Fitting a nanobody to a DUF1289 protein

The surface this nanobody covers is a run of loops, a little strand and one side of a helix, with cysteines and aliphatic side chains lying among several arginines. It belongs to a DUF1289 domain-containing protein from Burkholderiales.

Target sequence: MSDWGALVLQRLQGEIAALAPGEPVPTPCNSVCRIDPATGWCEGCLRTLDEIAAWRSLDGEARLAVWRELGGRAERPAGGGGPA

Starting nanobody: QVQLVESGGGLVQAGGSLRLACIASGRTSSIYDLAWFRQAPGKEREFVAAIWWSDGSTYYGESVKGRFTISRDNAKNTVYLQMNRLKPEDTAVYFCAALTPDYDYYGYPDISVFWGQGTQVTVSS

Predicted starting complex, target first:
Amino acid sequence: MSDWGALVLQRLQGEIAALAPGEPVPTPCNSVCRIDPATGWCEGCLRTLDEIAAWRSLDGEARLAVWRELGGRAERPAGGGGPA
Amino acid sequence: QVQLVESGGGLVQAGGSLRLACIASGRTSSIYDLAWFRQAPGKEREFVAAIWWSDGSTYYGESVKGRFTISRDNAKNTVYLQMNRLKPEDTAVYFCAALTPDYDYYGYPDISVFWGQGTQVTVSS
Repeated sequence: MSDWGALVLQRLQGEIAALAPGEPVPTPCNSVCRIDPATGWCEGCLRTLDEIAAWRSLDGEARLAVWRELGGRAERPAGGGGPA
Repeated sequence: QVQLVESGGGLVQAGGSLRLACIASGRTSSIYDLAWFRQAPGKEREFVAAIWWSDGSTYYGESVKGRFTISRDNAKNTVYLQMNRLKPEDTAVYFCAALTPDYDYYGYPDISVFWGQGTQVTVSS
């Protein structure tokens, strides 16, 4: 199932983009809790384990930064979120 | 909620073998995955191997595939990492991590990660 990135992008561009200031930033988790061996990320939400572990302690700005990183990963699933 | 304790690290010659153990305690029935990661000095933490808790299926990082085997002892809540044909490049602190269901601050389903303290593996040439 290679459409997990599409789901992340859909949520980023819709639900996340529509958040009001101070509104809670929801988790990217989509209950697919398996590590992708090629990347080391969660297969379903594209977070690293460090990002998952830190999520509860992040403030809203930091949570939004993670979401933006996931958008980059979803557009470039191999090799992470950096430009080529 | 879940506590992880690693053991089995040490010094070994290249080509040798070690077996690491990760003993889980606490709310272990809720674990989705238990995984091994490693971190060498000056490098990012690297995925090594994982075992899916419900069916025992296993998966490996490319650098260790064919040399390392992850397994679970059902009776002991213990996960092993058998490391064969060790290379100096395998030198690192090895951590086990457990992924469990949780809820975020607002009650949405999420994941918690529990890490062990790490165990040093040193492979001499």

Every structure and outcome here comes from computer prediction, with nothing measured at the bench. Numbering runs sequentially along each chain rather than by an antibody scheme, and residues are the binder's unless marked as the target's. Each trial is made on the best design so far, called the baseline, and compared with it.

1. Q: What does Y59R in CDR2 do for the starting design?

A: It is predicted to improve binding and becomes the baseline. The starting design has no reliable placement on the target. Now R59 rests against target R34 and P37 and hydrogen-bonds to the backbone of target I35. These contacts apparently outweigh the cost of bringing two arginines close together.

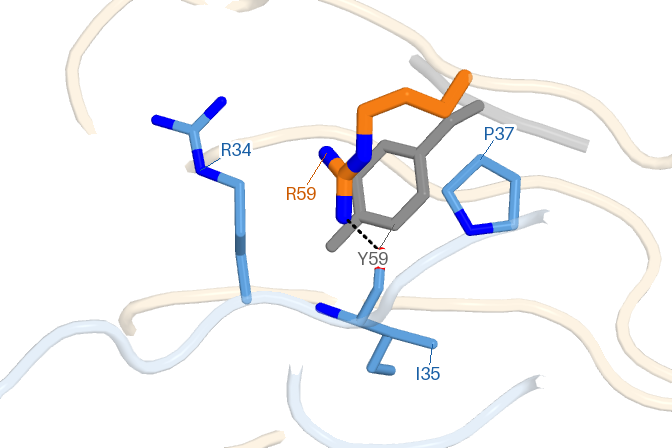
Y59R is shown with target R34, I35 and P37, with the old side chain gray, the new one orange and target residues blue. Dashes in these pictures mark polar contacts in a single prediction; the description keeps to bonds found in a majority of the models.

2. Q: How does D104Q/P109I in CDR3 fare?

A: The modelled interface is about as good as before, and the baseline stays. D104 lies against target W55, hydrogen-bonds to it and forms a salt bridge with target R63. Q104 instead contacts and hydrogen-bonds to target R56. Either residue at 109 only grazes target T27 and C29, while Y106 and Y108 let go of target P24 and P26, respectively. These contacts seem exchangeable.

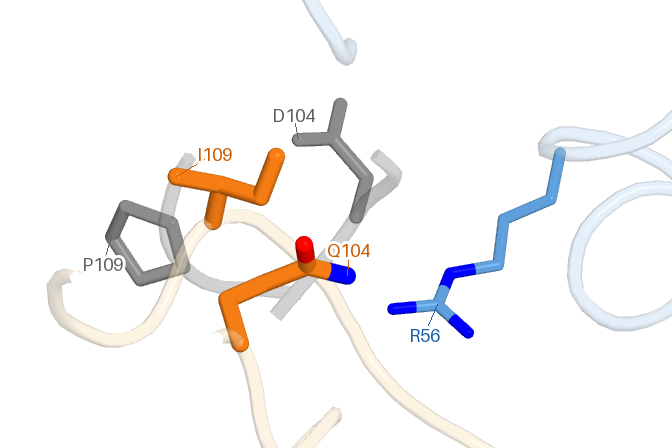
D104Q/P109I is shown near target R56, with the old binder laid onto the new pose.

3. Q: What follows from L99G/D110E, also in CDR3?

A: The modelled interface deteriorates sharply, and the binder can no longer be placed with confidence. In the baseline, L99 sits against target I35 and L49, while D110 hydrogen-bonds to target T27 and pairs with target R47. Glycine removes a hydrophobic side chain whereas glutamate keeps the charge, so L99G is the likelier cause, though the trial cannot separate them.

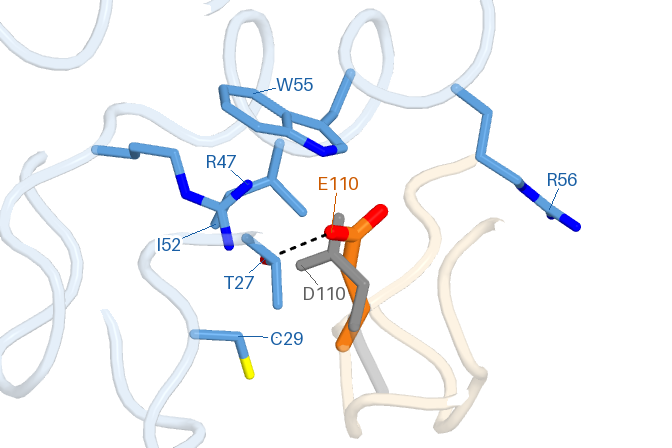
D110E appears among target T27, C29, R47, I52, W55 and R56.

4. Q: And P101L alone, in the same loop?

A: This is expected to hurt. Neither proline nor leucine holds a steady contact with the target here, and Y108 loses its contact with target T27. Removing the proline ring may alter the shape of the loop.

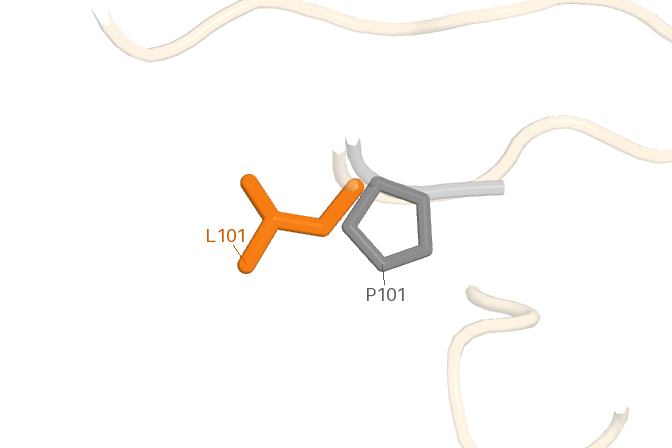
P101L is shown with no target residue near enough to draw.

5. Q: What happens with D33A/I111T, in CDR1 and CDR3?

A: A much weaker binder is expected, with no dependable pose. D33 had leaned on target R34 and hydrogen-bonded to the backbone of target I35, and I111 had touched target C33 and I52. Alanine has no hydrogen-bonding side chain, and threonine is smaller and more polar than isoleucine. Either change could be responsible.

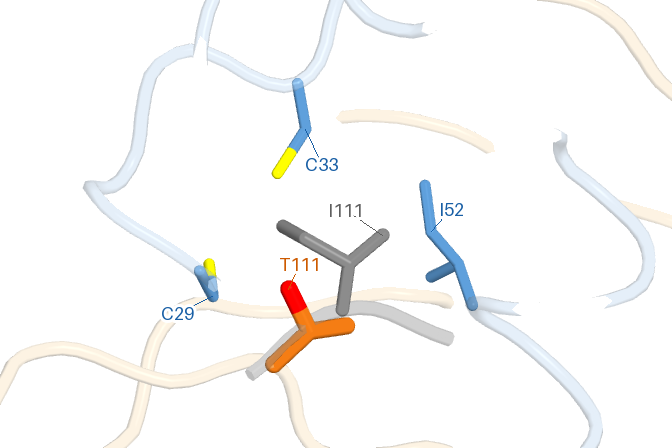
I111T is drawn with target C29, C33 and I52.

6. Q: Does R59D/Y106F, in CDR2 and CDR3, help or hurt?

A: It is expected to hurt badly, leaving the binder's position uncertain. Y106 had rested on target P24 and R63. An acid at 59 might look like a natural partner for target R34, but aspartate is probably too short to replace the contacts R59 makes with target P37 and the I35 backbone. The missing tyrosine hydroxyl may also count.

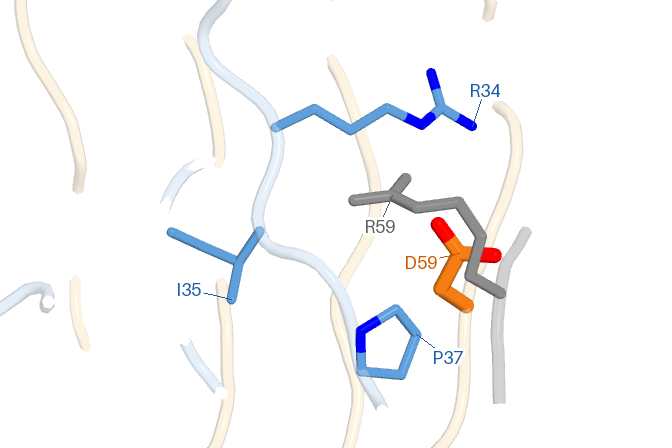
R59D is seen beside target R34, I35 and P37.

7. Q: What about V113L, near the end of CDR3?

A: Predicted binding is essentially unchanged, so valine stays. V113 meets both L49 and I52 on the target helix, whereas leucine meets only target L49. The extra carbon brings no evident benefit.

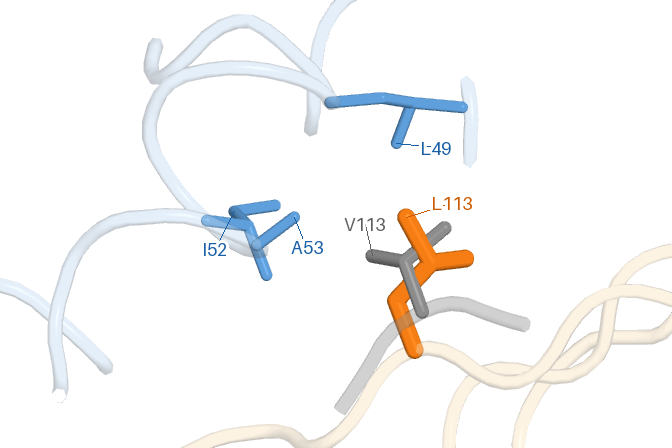
V113L faces target L49, I52 and A53.

8. Q: How does the interface respond to L99V?

A: The change is predicted to impair binding, and no reliable pose remains. Valine is still hydrophobic, but it is shorter and branches nearer the backbone. Since this is the only change, it suggests that leucine's reach toward target I35 and L49 matters.

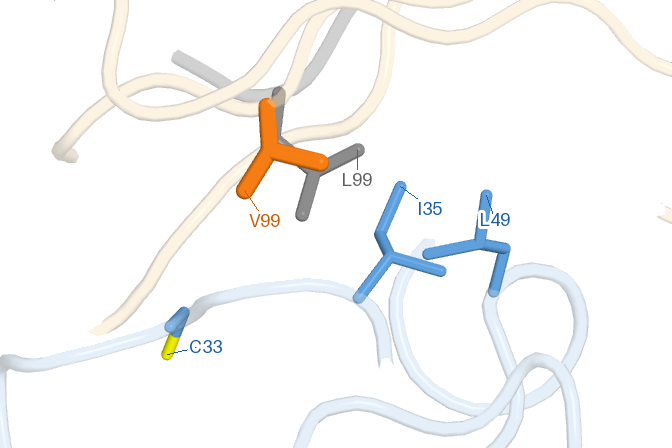
L99V is shown with target C33, I35 and L49.

9. Q: Where does W52E/V113F, in CDR2 and CDR3, lead?

A: The modelled interface deteriorates greatly, with no trustworthy placement. W52 had covered target C33 and R34, and V113 had met target L49 and I52. Glutamate gives up a broad aromatic face, while phenylalanine may crowd the helix. Their shares of the damage are unknown.

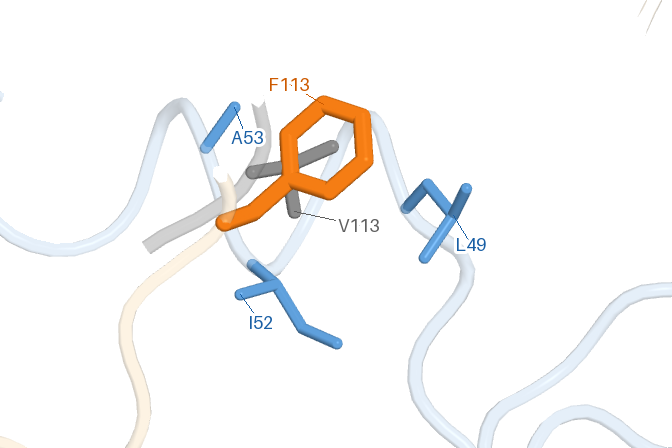
V113F is drawn beside target L49, I52 and A53.

10. Q: What is the effect of R59G/Y105H, in CDR2 and CDR3?

A: This design is expected to be a weaker binder. G59 only brushes target P37, giving up the packing and backbone hydrogen bond of R59. Y105 had skimmed target R63, and histidine skims both that and target R56. D55 gains a salt bridge with target R34 and D33 gains contact with target I35, apparently too little to compensate.

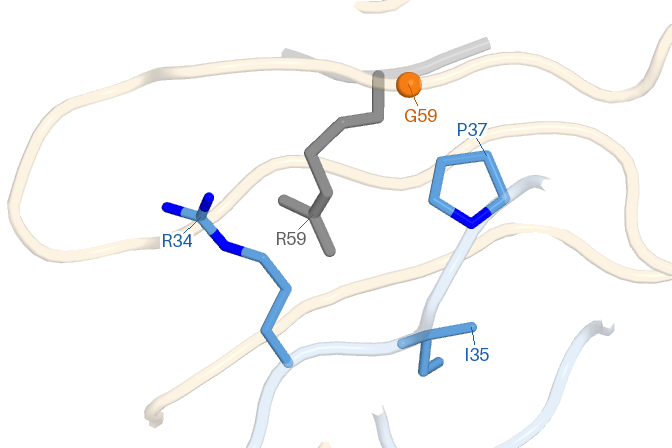
R59G appears with target R34, I35 and P37.

11. Q: And S57L/R59E, both in CDR2?

A: The pair is predicted to impair binding severely, and the pose becomes unreliable. S57 had only slight contact with target R34, while R59 had engaged target R34, I35 and P37. Both acids tried at 59 now accompany large losses, suggesting that opposite charge cannot replace arginine's fit, although each comes with a second change.

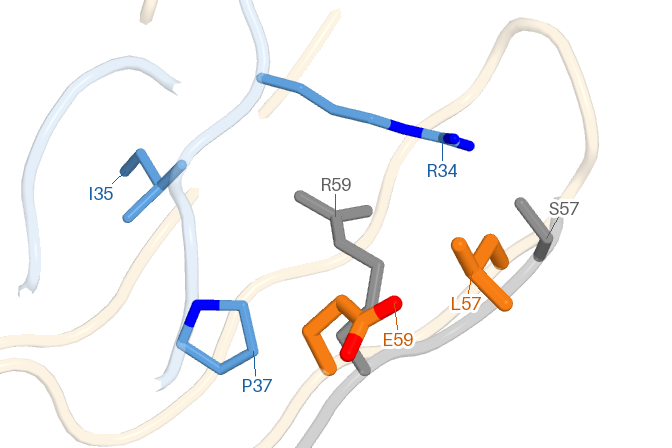
S57L/R59E is shown beside target R34, I35 and P37.

12. Q: What comes of A35G/L99Y, in CDR1 and CDR3?

A: It is expected to hurt greatly, and no convincing pose emerges. A35 had just reached target I35, and L99 had nestled against target I35 and L49. Tyrosine may be too bulky or polar for that spot, and glycine may loosen the backbone. None of the three designs replacing L99 has matched the baseline.

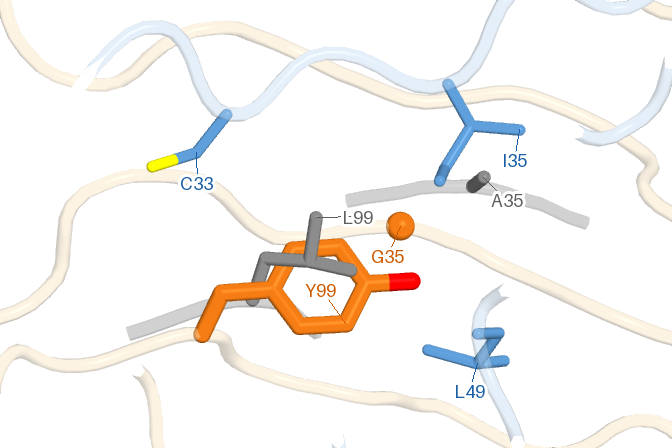
A35G/L99Y is drawn with target C33, I35 and L49.

13. Q: How does I111S/V113A in CDR3 turn out?

A: The modelled interface improves, and both changes enter the baseline. Where I111 pressed on target C33 and I52, serine lightly touches these and target C29 and R47. A113 keeps valine's contacts with target L49 and I52 and adds target A53. Y108 leaves target P26 and T27, but D33, F37 and L99 gain target I35, G40 and I52, respectively. Smaller side chains plausibly let the binder settle closer.

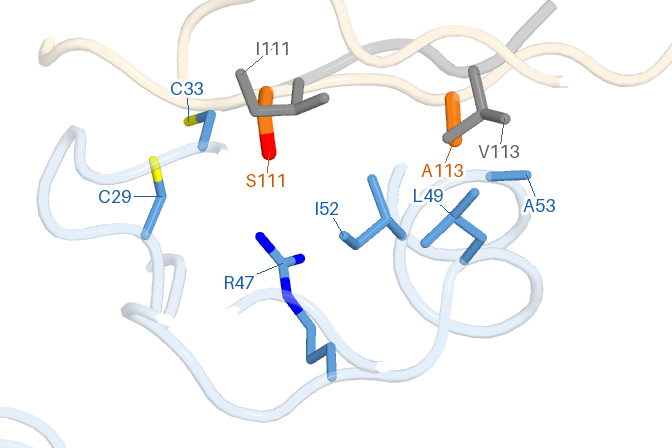
I111S/V113A appears among target C29, C33, R47, L49, I52 and A53.

14. Q: What does P101L do on this baseline?

A: This time it is predicted to improve binding, and it is kept. Proline had no steady contact, but leucine lies against target S31 and C33. Y103 gains a hydrogen bond to target S31, P109 meets target C29, and L99 trades target I35 for C42. The salt bridge from D102 to target R56 and the hydrogen bond from D110 to target T27 are lost. The contrast with trial 4 suggests that the changes at 111 and 113 bring the target within leucine's reach.

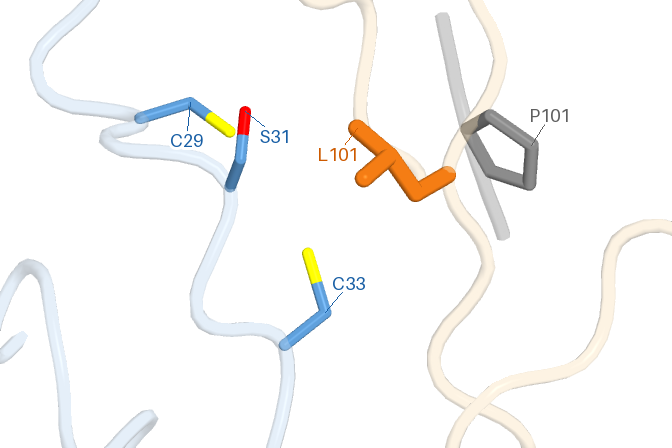
P101L is shown with target C29, S31 and C33.

15. Q: Does L101D/S112G in CDR3 help or hurt?

A: It is expected to hurt. Aspartate loses leucine's hold on target S31 and C33, and G112 brushes only target I52 where serine also brushed target A53. Y103 loses its hydrogen bond, and P109 and S111 leave target C29. The polar links from D102 and D110 return, so they seem worth less than the contacts along this target loop.

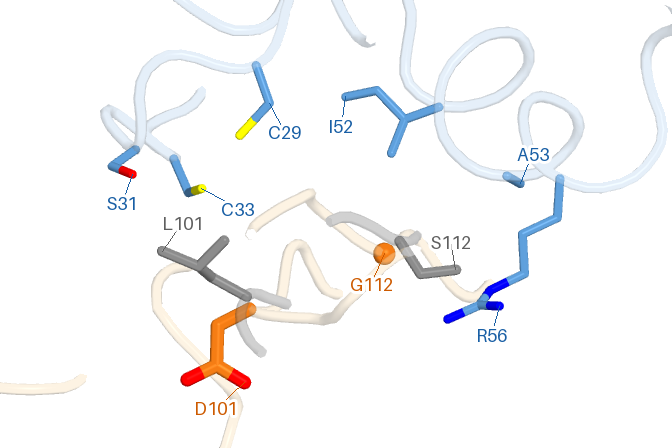
L101D/S112G is drawn with target C29, S31, C33, I52, A53 and R56.

16. Q: What if S111I restores the original residue?

A: A far weaker binder is predicted. Serine touches target C29 and hydrogen-bonds to target R47, while isoleucine touches target C29 and C33 without that bond. Y32 gains a hydrogen bond to the backbone of target C33 and L99 regains target I35, but W52 loses target C33 and L99 loses target C33 and C42. This single change shows that serine matters here, probably through both its hydroxyl and its small size.

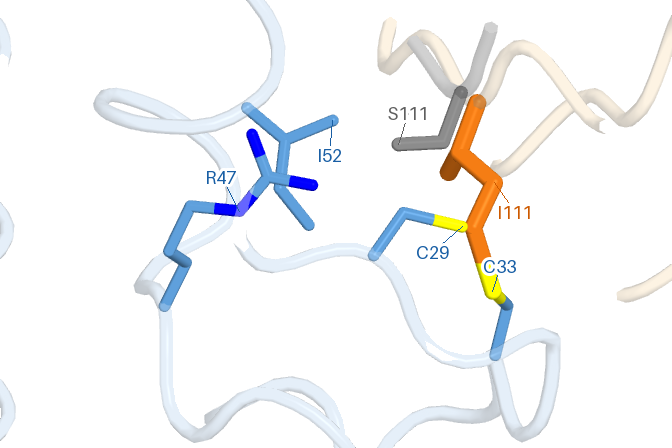
S111I appears with target C29, C33, R47 and I52.

17. Q: What results from Y32K/D110E, in CDR1 and CDR3?

A: The design is expected to be a stronger binder and becomes the baseline. K32 rests on target C33, as tyrosine did. D110 had no steady contact, and the longer glutamate just reaches target R56, perhaps adding some charge attraction. These small differences do not really explain the gain or assign it to either change.

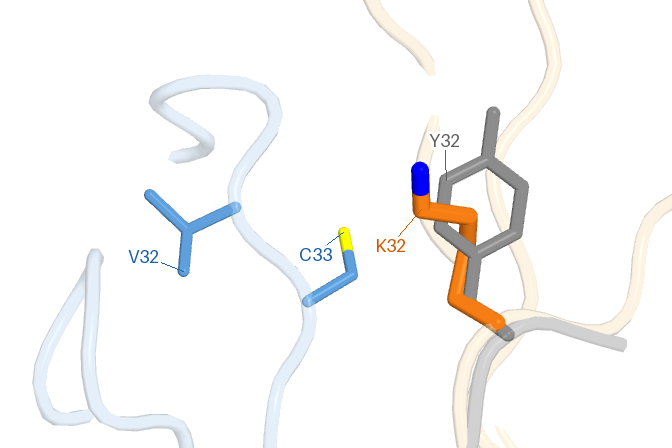
Y32K is seen beside target V32 and C33.

18. Q: How does R59Y/A113V, restoring two starting residues, fare?

A: The modelled interface deteriorates. Tyrosine keeps arginine's contacts with target R34 and P37 and the hydrogen bond to the target I35 backbone, so these are not unique to arginine. Valine keeps target L49 and I52 but loses A53. L99 also leaves target C42, S111 leaves target C29, and W115 loses its hydrogen bond to target D50. The pattern hints at crowding at 113, without clearing R59Y.

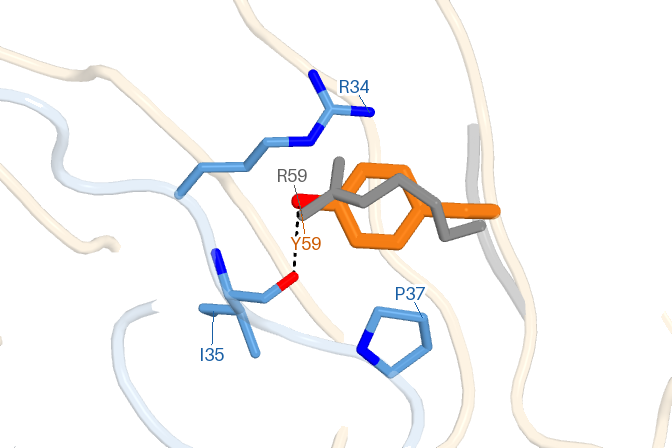
R59Y is shown with target R34, I35 and P37.

19. Q: And A113L alone?

A: It is predicted to impair binding greatly. Leucine touches target L49 and A53 but loses alanine's contact with target I52. S112 gains a hydrogen bond to target R56, yet D33, F37 and L99 lose target I35, G40 and C42, respectively. Leucine is about as good as valine in trial 7, so both may prop the binder away from a fit that alanine allows.

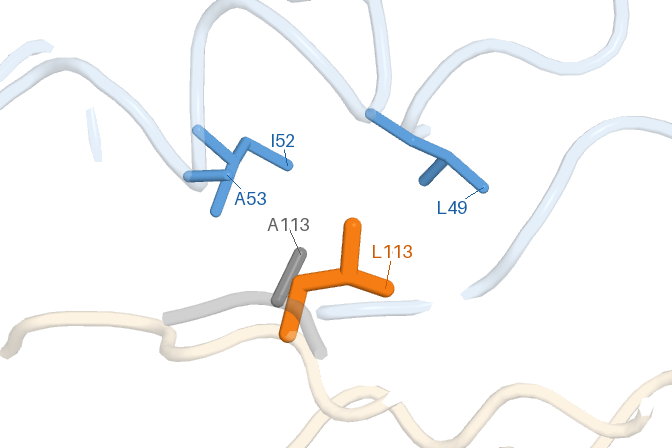
A113L faces target L49, I52 and A53.

The best design is the baseline set in trial 17, carrying Y32K/Y59R/P101L/D110E/I111S/V113A. Its interface is confidently modelled, and it is expected to be a far stronger binder than the start.

Final nanobody: QVQLVESGGGLVQAGGSLRLACIASGRTSSIKDLAWFRQAPGKEREFVAAIWWSDGSTRYGESVKGRFTISRDNAKNTVYLQMNRLKPEDTAVYFCAALTLDYDYYGYPESSAFWGQGTQVTVSS

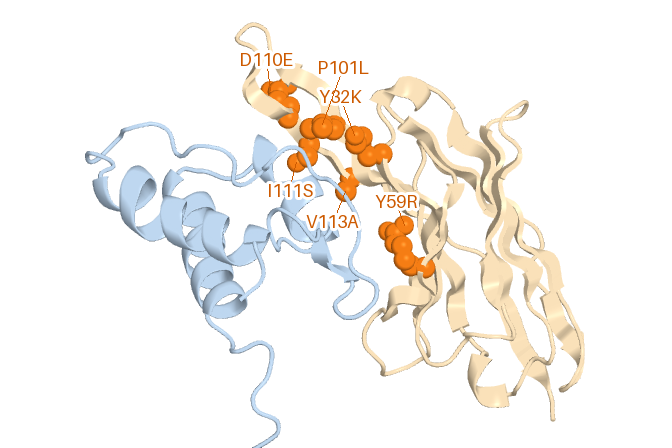
The final complex is shown with the target pale blue, the binder pale orange and side chains that differ from the start as orange spheres.

What, then, does this target want? Along the target loop from C33 to P37, the predictions favor broad packing combined with hydrogen bonds to the backbone of target I35. W52 supplies packing, and D33 and R59 supply both. Arginine is the preferred residue tried at 59, despite the nearby positive charge. The framework also takes part, with F37 and F47 against target I35, and R45 and W115 engaging target D50, though no trial changes these.

In CDR3, the predictions favor leucine at 99, a small hydrogen-bonding serine at 111 and alanine at 113 against the target helix. Leucine at 101 is favored once those two small residues are present. K32 and E110 are supported only as a pair.

The predictions argue against bulk at 111 or 113 and against replacing L99. Less directly, from paired changes, they disfavor acids at 52, 59 or 101, glycine at 59 and alanine at 33. Although this surface is rich in arginines, close fit appears to count for more than adding opposite charges.